Mutating a nanobody against leucine-rich repeat-containing protein 57

The target is leucine-rich repeat-containing protein 57 from Rotaria.

Target sequence: MVNLKNLSVRNNQIAQLPDCFGQLKKLENIQLAQNQLRSLPSSFASLNSLRQLVLSNNSFTTIPESILKLTNLQLLDLSSNQITQIPDQIQAIQVDELNLNDNRIAKISEHIRLCPRLKTLRIDRNNLALDTIPAGLLTDSNLSLLSYEGNRFDAKAFQGKEGYEQVIANWLI

Starting nanobody (VHH) sequence: EVQLVESGGGLVQTGDSLRLSCAASGSLSGVDLAAWFRQAPGKQRELVARVFASGRTDYADFAKVRFTISRDTAKQTVYLQMSSLRPEDTAVYYCAVFRGGNQYWGQGTQVTVSS

Predicted starting complex, target first:
Amino acid sequence: MVNLKNLSVRNNQIAQLPDCFGQLKKLENIQLAQNQLRSLPSSFASLNSLRQLVLSNNSFTTIPESILKLTNLQLLDLSSNQITQIPDQIQAIQVDELNLNDNRIAKISEHIRLCPRLKTLRIDRNNLALDTIPAGLLTDSNLSLLSYEGNRFDAKAFQGKEGYEQVIANWLI
Amino acid sequence: EVQLVESGGGLVQTGDSLRLSCAASGSLSGVDLAAWFRQAPGKQRELVARVFASGRTDYADFAKVRFTISRDTAKQTVYLQMSSLRPEDTAVYYCAVFRGGNQYWGQGTQVTVSS
């Protein structure tokens, strides 16, 4: 049990995780999609081996603080939740892929440009207006992919935004 | 959401020309870029050419003189015109389209150039 590297508990109507999850220190991959989670236990911040976390199709309204403290996390999937913003604290996240598709995001902190390793950001089908996307995300970004469909602007409008051509030149992995 | 089908590959001789086509299932209007990649046996997939929404094109060094990428938004098709083909151009050629920042890939078409 404590040597477990991979855990999958998808589609199980789970509303809460027990505090003992923090004892699974060797976990590298956690799949918790299609549950009813609204929060994570604070002990999640102790999962120092965690590299991939899938929390899609849950009930989060904010990005959980314990996830922001995971320094080895590479992939975070929070798609299909009810998150309303990307907060200033996002700058601490170490992931190279952040999936926030299908949320309710209307605000992105300018600190997003300070993410040290972010290469893929997915923000399809949120509530973003063009002017709420920080210029620094495009002009100062090392993103290899930024998805943006289904917001309060069309592709032509986005393609006219400052920094667009800089980001798109990096979009070939 | 976008399906891509490549065609036009085949077996040809050194020095021949081929035109590859990539038919898209949806509109290419609003696409960020379209691109052709290739992958030879045992090699990494590599960019051949890309065309941006602005119409700007970029080419790999091996392709700059011999290959031309274009797109026809009325026909929802991306083309790669290849001339002066060499045995080292033998590869599976893949079409890719980026729309809204998302990547869509075709299944590939084989090009084999014999000496």
């Amino acid at each position: 049990m404590v040597n477990l590297k991979n855990l999958s508990v998808r589609n199980n109507q789970i509303a809460q995780l027990p505090d003992c999850f923090g004892q699974l220190k060797k976990l590298e991959n956690i799949q918790l999609a299609q549950n009813q989670l609204r929060s994570l236990p604070s002990s999640f911040a102790s999962l120092n081996s965690l590299r991939q976390l899938v929390l899609s199709n849950n009930s989060f309204t904010t990005i959980p603080e314990s996830i922001l403290k995971l320094t080895n996390l590479q992939l975070l999937d929070l798609s299909s939740n009810q998150i309303t913003q990307i907060p200033d604290q996002i700058q601490a996240i170490q992931v190279d892929e952040l999936n926030l598709n299908d949320n309710r995001i209307a605000k992105i902190s300018e600190h997003i440009r300070l993410c040290p390793r972010l290469k893929t950001l997915r923000i399809d089908r949120n509530n973003l207006a063009l002017d709420t996307i920080p210029a620094g995300l495009l002009t100062d970004s090392n993103l290899s992919l930024l998805s943006y469909e289904g917001n309060r602007f069309d592709a032509k409008a986005f393609q006219g935004k400052e920094g667009y051509e800089q980001v798109i030149a990096n979009w070939l992995i | 959401e976008v399906q891509l089908v490549e065609s036009g590959g085949g077996l040809v001789q050194t020095g021949d020309s081929l035109r590859l086509s990539c038919a898209a299932s949806g509109s290419l209007s609003g696409v960020d870029l379209a691109a052709w990649f290739r992958q030879a046996p045992g090699k990494q997939r590599e960019l051949v050419a890309r065309v941006f929404a602005s119409g700007r094109t970029d080419y790999a060094d091996f392709a700059k003189v011999r290959f031309t990428i274009s797109r026809d938004t009325a026909k929802q098709t991306v083309y790669l015109q290849m001339s002066s083909l060499r045995p080292e151009d033998t590869a599976v050629y893949y079409c890719a389209v980026f729309r809204g920042g998302n990547q869509y890939w075709g299944q590939g078409t084989q090009v084999t150039v014999s000496s």

All structures here are computed, so read every effect on binding as a prediction rather than a measurement.

The first mutant is L33F+A53L+G100L, with residues numbered sequentially along each chain. In the starting nanobody, L33 in CDR1 rests against target I168, A53 in CDR2 grazes target Q159, and G100 in CDR3 shares a backbone-to-backbone hydrogen bond with target Y148. If these mutations are made, does predicted binding suffer?

Result: Yes, binding is predicted to suffer, and the starting design remains the current lead. The mutant cannot be placed reliably on the target, so no contacts show which of the larger side chains is responsible.

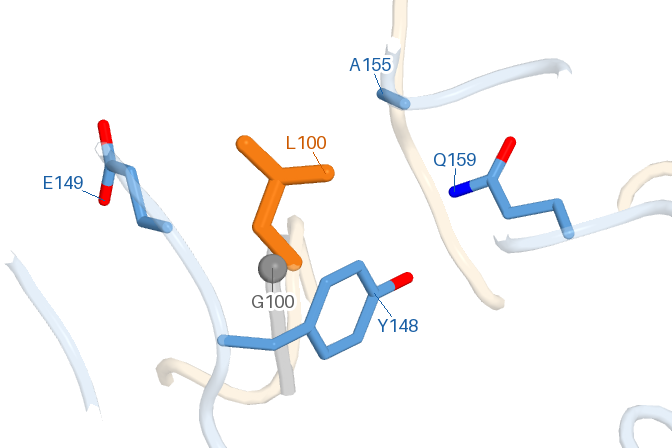
G100L near target Y148, E149, A155 and Q159, with the old side chain in gray, the new one in orange and target residues in blue. Throughout, dashed lines are the polar contacts of just the one model drawn; the text follows the consensus of the predictions, so the two can differ.

G101S adds a small side chain to a CDR3 glycine that lightly brushes target L145, L146, S147, Y148 and W171. What is the expected effect on binding?

Result: Probably greatly diminished binding, with no dependable model of the complex. Glycine fits where other residues cannot and allows unusual backbone angles, so even serine may crowd the target or distort the loop.

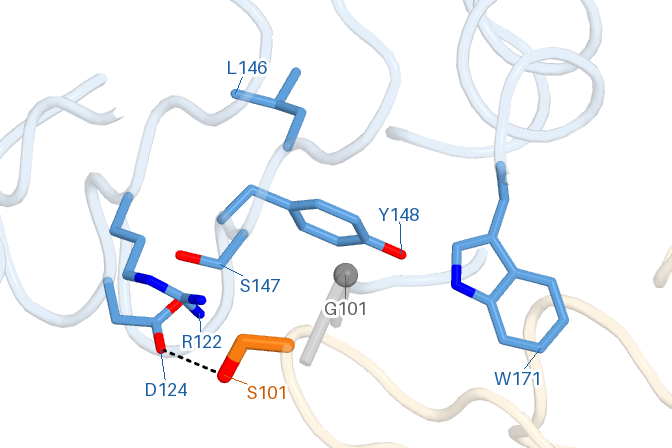
G101S among target R122, D124, L146, S147, Y148 and W171.

R50F+R99H+N102T replaces several polar nanobody residues. R50 in CDR2 hydrogen bonds to the backbone of target A169 and leans on L172. In CDR3, R99 forms a salt bridge with target E149, and N102 hydrogen bonds to target R122 and D124. Is this mutant predicted to bind worse?

Result: Yes, worse in the model. F50 keeps only the L172 contact, H99 hydrogen bonds to E149, and T102 has no stable partner. Nanobody L33 and F52 gain packing against target L172 and E165, respectively, but G100 loses its backbone bond to Y148, and packing by nanobody D32 on Y148 and Q103 on L145 disappears. The lost polar contacts may outweigh the gains, though no single mutation can be blamed.

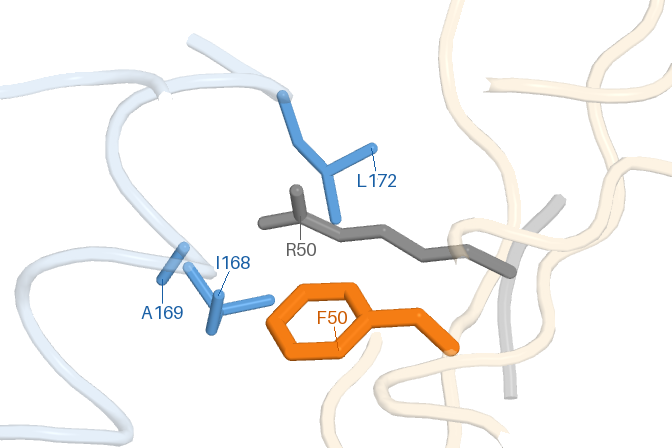
R50F beside target I168, A169 and L172.

D32A+S54G+R99P alters every CDR. D32 in CDR1 hydrogen bonds to target Y148, Q159 and Y164 while nestling against Y148, I168 and W171. S54 in CDR2 only skims target E165, and R99 pairs with target E149. Would this mutant be expected to bind less well than the current lead?

Result: Yes, far less well, and the prediction settles on no clear binding arrangement. Alanine cannot make the side-chain hydrogen bonds of aspartate, and proline restricts the backbone. Either could contribute, as could the added flexibility of glycine.

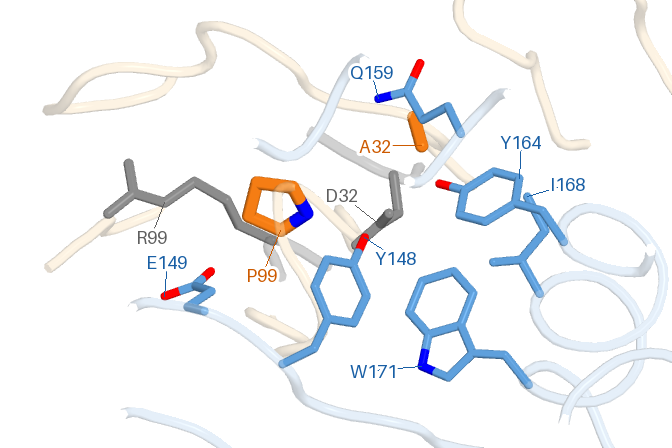
D32A and R99P with target Y148, E149, Q159, Y164, I168 and W171.

V31H+G100W+N102Y introduces rings into CDR1 and CDR3. V31 makes only glancing contact with target Q159, G100 bonds to the backbone of target Y148, and N102 bonds to target R122 and D124. Can this combination be regarded as beneficial for engaging the target?

Result: No, it is predicted to be highly detrimental, and the nanobody's placement becomes uncertain. Tyrosine may fit poorly where the compact N102 meets charged residues, but its effect cannot be separated from the others.

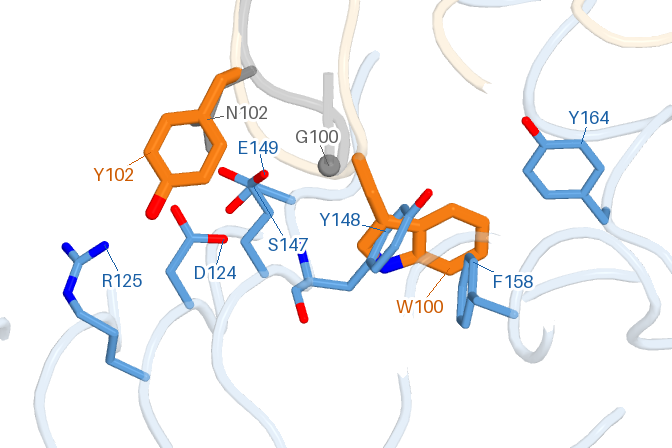
G100W and N102Y, overlaid on the current lead's pose, near target D124, R125, S147, Y148 and E149.

F98L+G101D stays within CDR3, where F98 lies against target W171 and G101 sits close to the target stretch from L145 to Y148. Is it likely to strengthen binding?

Result: No, it probably weakens binding severely, and no credible bound structure emerges. Since serine alone is so costly at position 101, the larger, charged aspartate is a reasonable suspect, although F98L may also play a part.

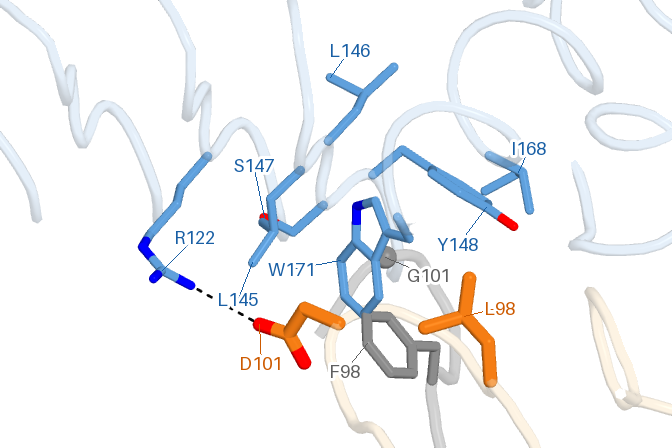
F98L+G101D with target R122, L145, S147, Y148, I168 and W171.

D32N+G101Y puts an amide in place of the nanobody carboxylate that bonds to target Y148, Q159 and Y164, and a ring on the glycine bordering target L145 to Y148. If both mutations are made, does modeled binding suffer?

Result: Yes, it is predicted to suffer badly, leaving no trustworthy pose to inspect. This fits a need for glycine at 101, so it says little about whether asparagine alone could serve at 32.

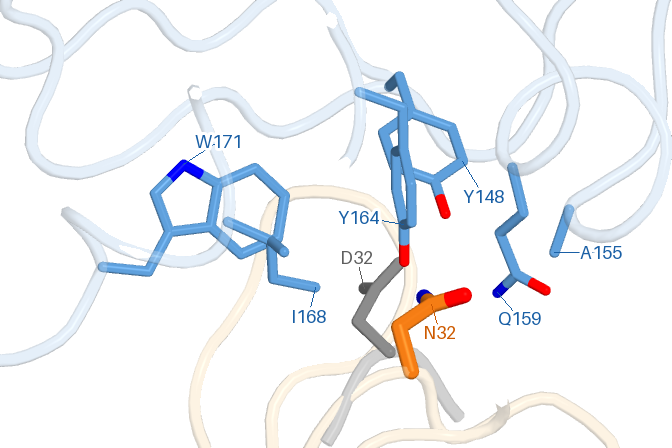
D32N, superimposed on the current lead's pose, among target Y148, Q159, Y164, I168 and W171.

D32E keeps the negative charge but lengthens the side chain that hydrogen bonds to target Y148, Q159 and Y164. What binding outcome should we expect?

Result: Probably much weaker binding. The model finds no reliable placement, which suggests that charge alone is not enough here. An extra methylene may push the carboxylate past its partners or crowd the surrounding target rings.

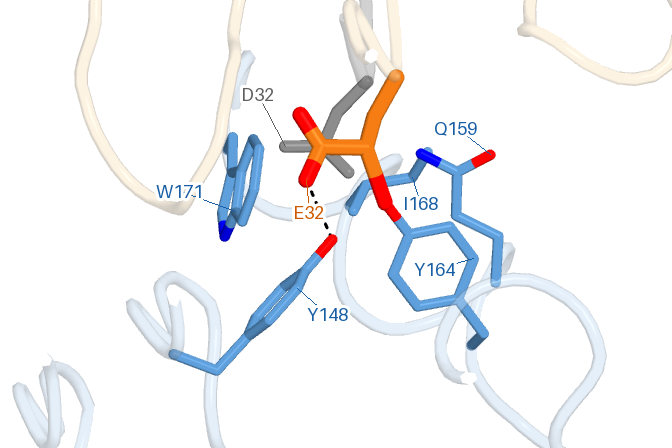
D32E with target Y148, Q159, Y164, I168 and W171.

R99K+G100Y+Q103E reworks CDR3. R99 makes the salt bridge to target E149, G100 holds target Y148 through its backbone, and Q103 rests on target L145. Is this mutant going to bind worse in the model?

Result: No, it is predicted to bind better, and it becomes the current lead. Y100 preserves the backbone bond and adds packing against target Y148, E149 and A155, while K99 and E103 make no lasting contact. Nanobody L33 now reaches target W171 and L172, and R50 bonds to the W171 backbone, though G30 loses a backbone bond to target Q159. The surface covered by the tyrosine ring plausibly makes up for the lost salt bridge, but the gain belongs to the mutations as a group.

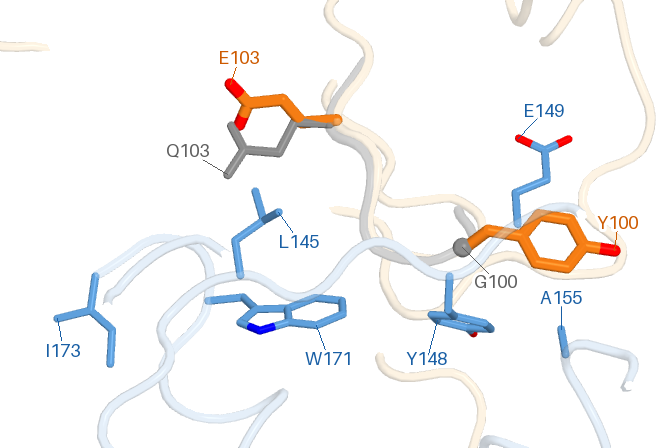
G100Y and Q103E with target L145, Y148, E149, A155, W171 and I173.

A53S, made on this new lead, adds a hydroxyl to a CDR2 residue that just reaches target Q159. Would it be expected to bind less well than the current lead?

Result: No, about as well by prediction, and the mutation is not kept. S53 hydrogen bonds to Q159, while nanobody L33 slips away from target W171. These changes may cancel, or the new bond may be worth little more than the bonds to water it replaces.

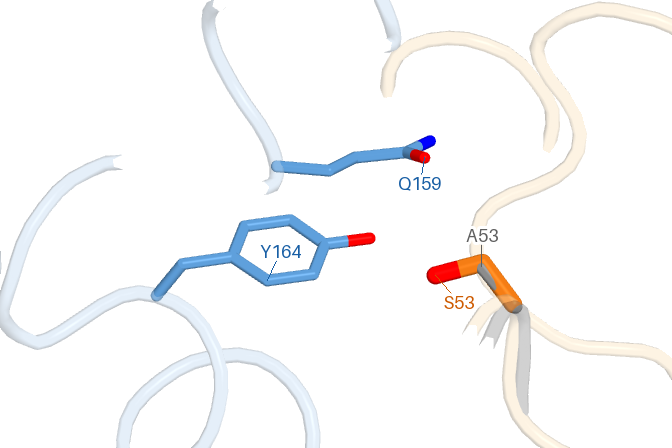
A53S beside target Q159 and Y164.

L33W puts tryptophan in place of the CDR1 leucine lying against target I168, W171 and L172. Can it be considered beneficial for binding?

Result: No, the computed effect is strongly detrimental, and the complex is no longer well defined. The target patch is hydrophobic, but the space beside it may be too tight for a rigid indole. The earlier mutant containing L33F is consistent with that reading.

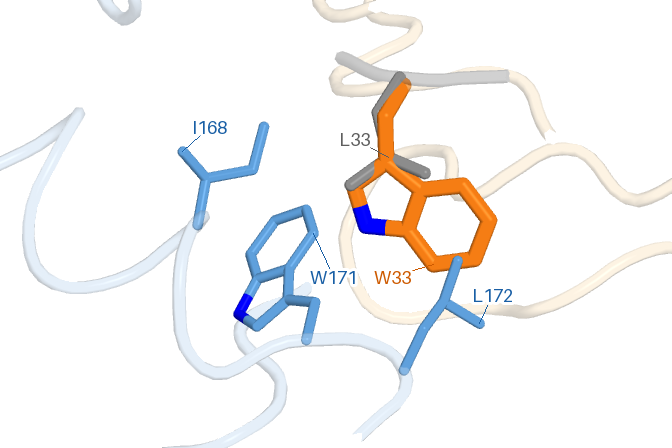
L33W, laid onto the current lead's pose, next to target I168, W171 and L172.

D32M+F98M brings flexible, nonpolar side chains to both sites. In the current lead, D32 bonds to target Y148, Q159 and Y164 and also contacts I168 and W171, while F98 covers target L145, W171 and L172. Is the pair likely to strengthen binding?

Result: No, it probably weakens it. M32 fits against target Y148, F158, Y164 and I168 without hydrogen bonding, and M98 meets I168 and W171. Elsewhere, nanobody F52 and S54 pick up target E165 and E103 bonds to W171, but L33 loses L172 and R50 loses its bond to the W171 backbone. Packing seems a poor substitute for the aspartate's bonds, although F98M may share the blame.

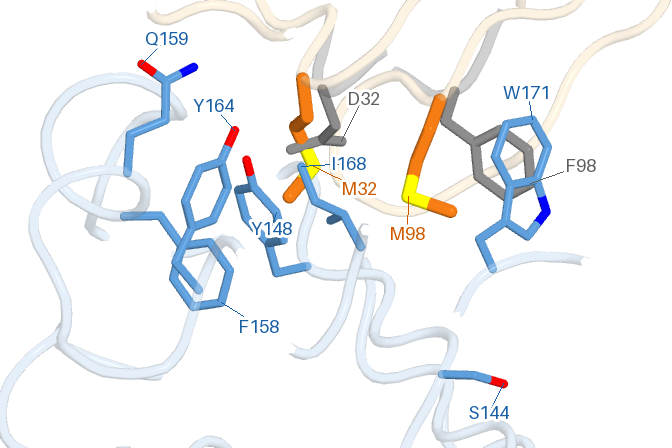
D32M+F98M among target Y148, F158, Q159, Y164, I168 and W171.

G30A+L33M changes CDR1, where G30 lightly touches target Y148, A155 and Q159, and L33 sits against target I168, W171 and L172. Is this mutant predicted to bind worse?

Result: No, about equally in the model, so the current lead stays. A30 remains at the fringe, M33 keeps W171 and L172 but gives up I168, and nanobody F52 gains contact with target A169. Flexible methionine apparently adapts to a space that tryptophan cannot.

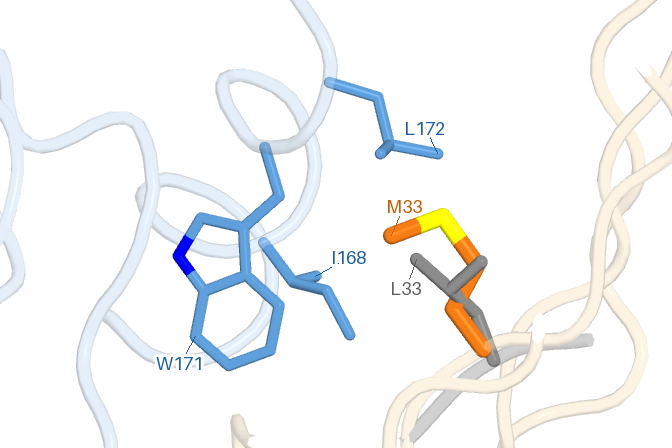
L33M beside target I168, W171 and L172.

D32S substitutes a short, neutral side chain for the aspartate bonded to target Y148, Q159 and Y164. If it is made, does predicted binding suffer?

Result: Yes, binding is expected to suffer. S32 touches Q159 and Y164 but hydrogen bonds only to Y164. Nanobody G30, R50 and F52 gain contacts, while L33 and F98 lose target L172 and R50 loses its bond to target W171. Together with D32E, this suggests that the site needs both the reach and the bonding pattern of aspartate.

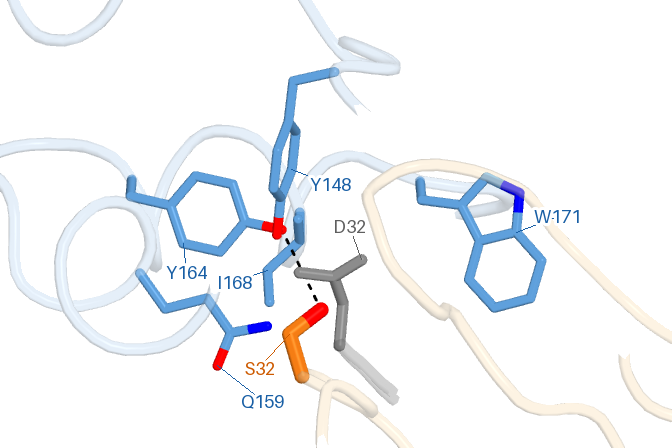
D32S with target Y148, Q159, Y164, I168 and W171.

G30D+F52L adds an acid at the CDR1 glycine near target A155 and Q159, and trims the CDR2 phenylalanine resting on target I168. What is the expected binding outcome?

Result: Probably improved binding, and both mutations join the current lead. D30 lies against A155 and bonds to Q159 through its backbone, while L52 contacts E165 and I168. Nanobody R50 gains packing on target A169 and S54 bonds to target E165, although D32 loses its bond to Q159 and nanobody R56 loses a salt bridge with E165. A closer fit along the target's helices may explain the gain, but neither mutation is tested alone.

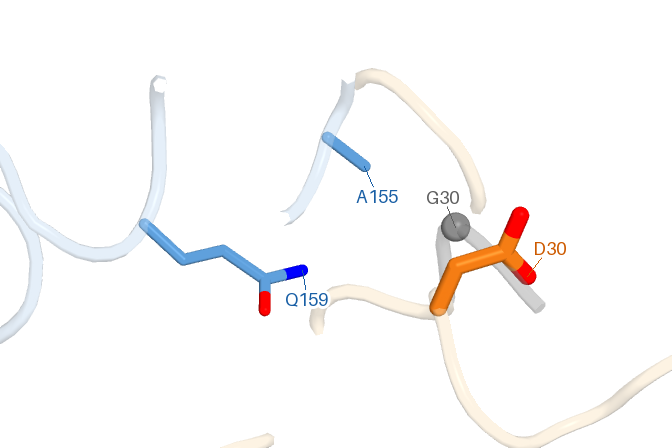
G30D next to target A155 and Q159.

F98I exchanges the CDR3 ring that contacts target L145, W171 and L172 for a smaller, branched side chain. Would this mutant be expected to bind less well than the current lead?

Result: No, it is predicted to bind better, and it takes over as the current lead. I98 keeps W171 and L172 and lets go of L145. Nanobody D32 regains its bond to target Q159, R50 bonds to the backbone of target I168, and framework L47 reaches target I173. D32 no longer rests on I168, and the bond from S54 to E165 is lost. Isoleucine may let neighboring residues settle closer while preserving the hydrophobic contact.

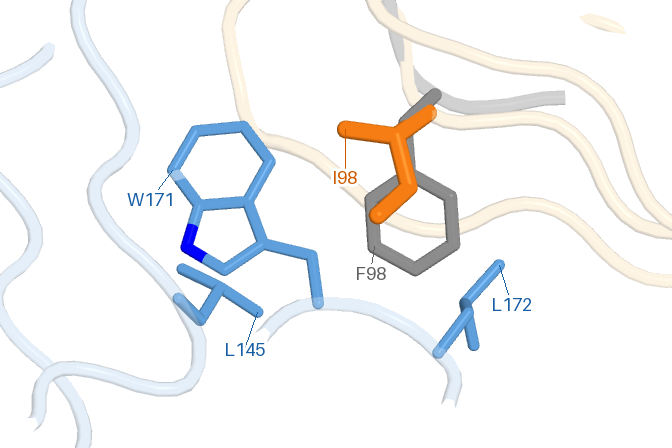
F98I with target L145, W171 and L172.

D30S+L52F+I98P revisits these nanobody positions. D30 contacts target A155 and Q159, L52 leans on target I168, and I98 sits against target W171 and L172. Can this combination be regarded as beneficial for engaging the target?

Result: No, it is predicted to be very detrimental and is not kept. Without a convincing pose, contacts cannot explain the loss. Proline may bend the base of CDR3 out of shape, but the other mutations could matter too.

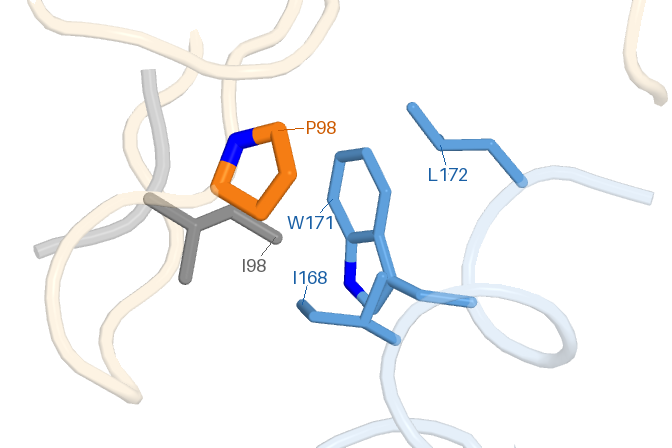
I98P near target I168, W171 and L172.

The best design overall carries G30D+F52L+F98I+R99K+G100Y+Q103E and is predicted to bind far better than the starting nanobody, with a confidently modeled interface.

Final sequence: EVQLVESGGGLVQTGDSLRLSCAASGSLSDVDLAAWFRQAPGKQRELVARVLASGRTDYADFAKVRFTISRDTAKQTVYLQMSSLRPEDTAVYYCAVIKYGNEYWGQGTQVTVSS

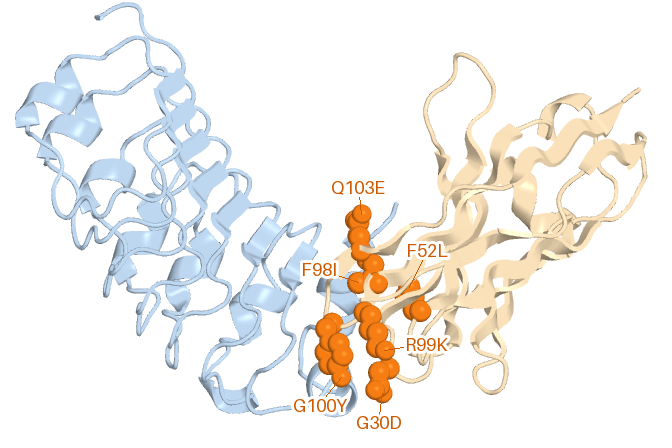
The whole final complex, with the target in pale blue, the nanobody in pale orange and side chains that differ from the start as orange spheres.

Against this target, the predictions favor a precisely sized polar anchor surrounded by hydrophobic packing. The anchor is nanobody D32, which hydrogen bonds to target Y148, Q159 and Y164. Further bonds run from R50 to the backbone of target I168, A169 and W171, and from N102 to target D124. Both residues look worth keeping, though they are only ever changed alongside others.

Around target I168, W171 and L172, the predictions favor medium-sized aliphatic side chains on the nanobody: leucine or perhaps methionine at 33, leucine at 52 and isoleucine at 98. Framework F37, L47 and W105 extend this surface over target L172 and I173. Near target A155, the preferred design has aspartate at 30 and tyrosine at 100, the latter keeping its backbone bond to Y148. The evidence for D30, L52 and Y100 comes from combined mutations.

The models argue against replacing nanobody D32, even with glutamate, against giving G101 any side chain, and against tryptophan at 33. Proline at 98 or 99 is also suspect, since each appears only in a mutant predicted to bind far worse.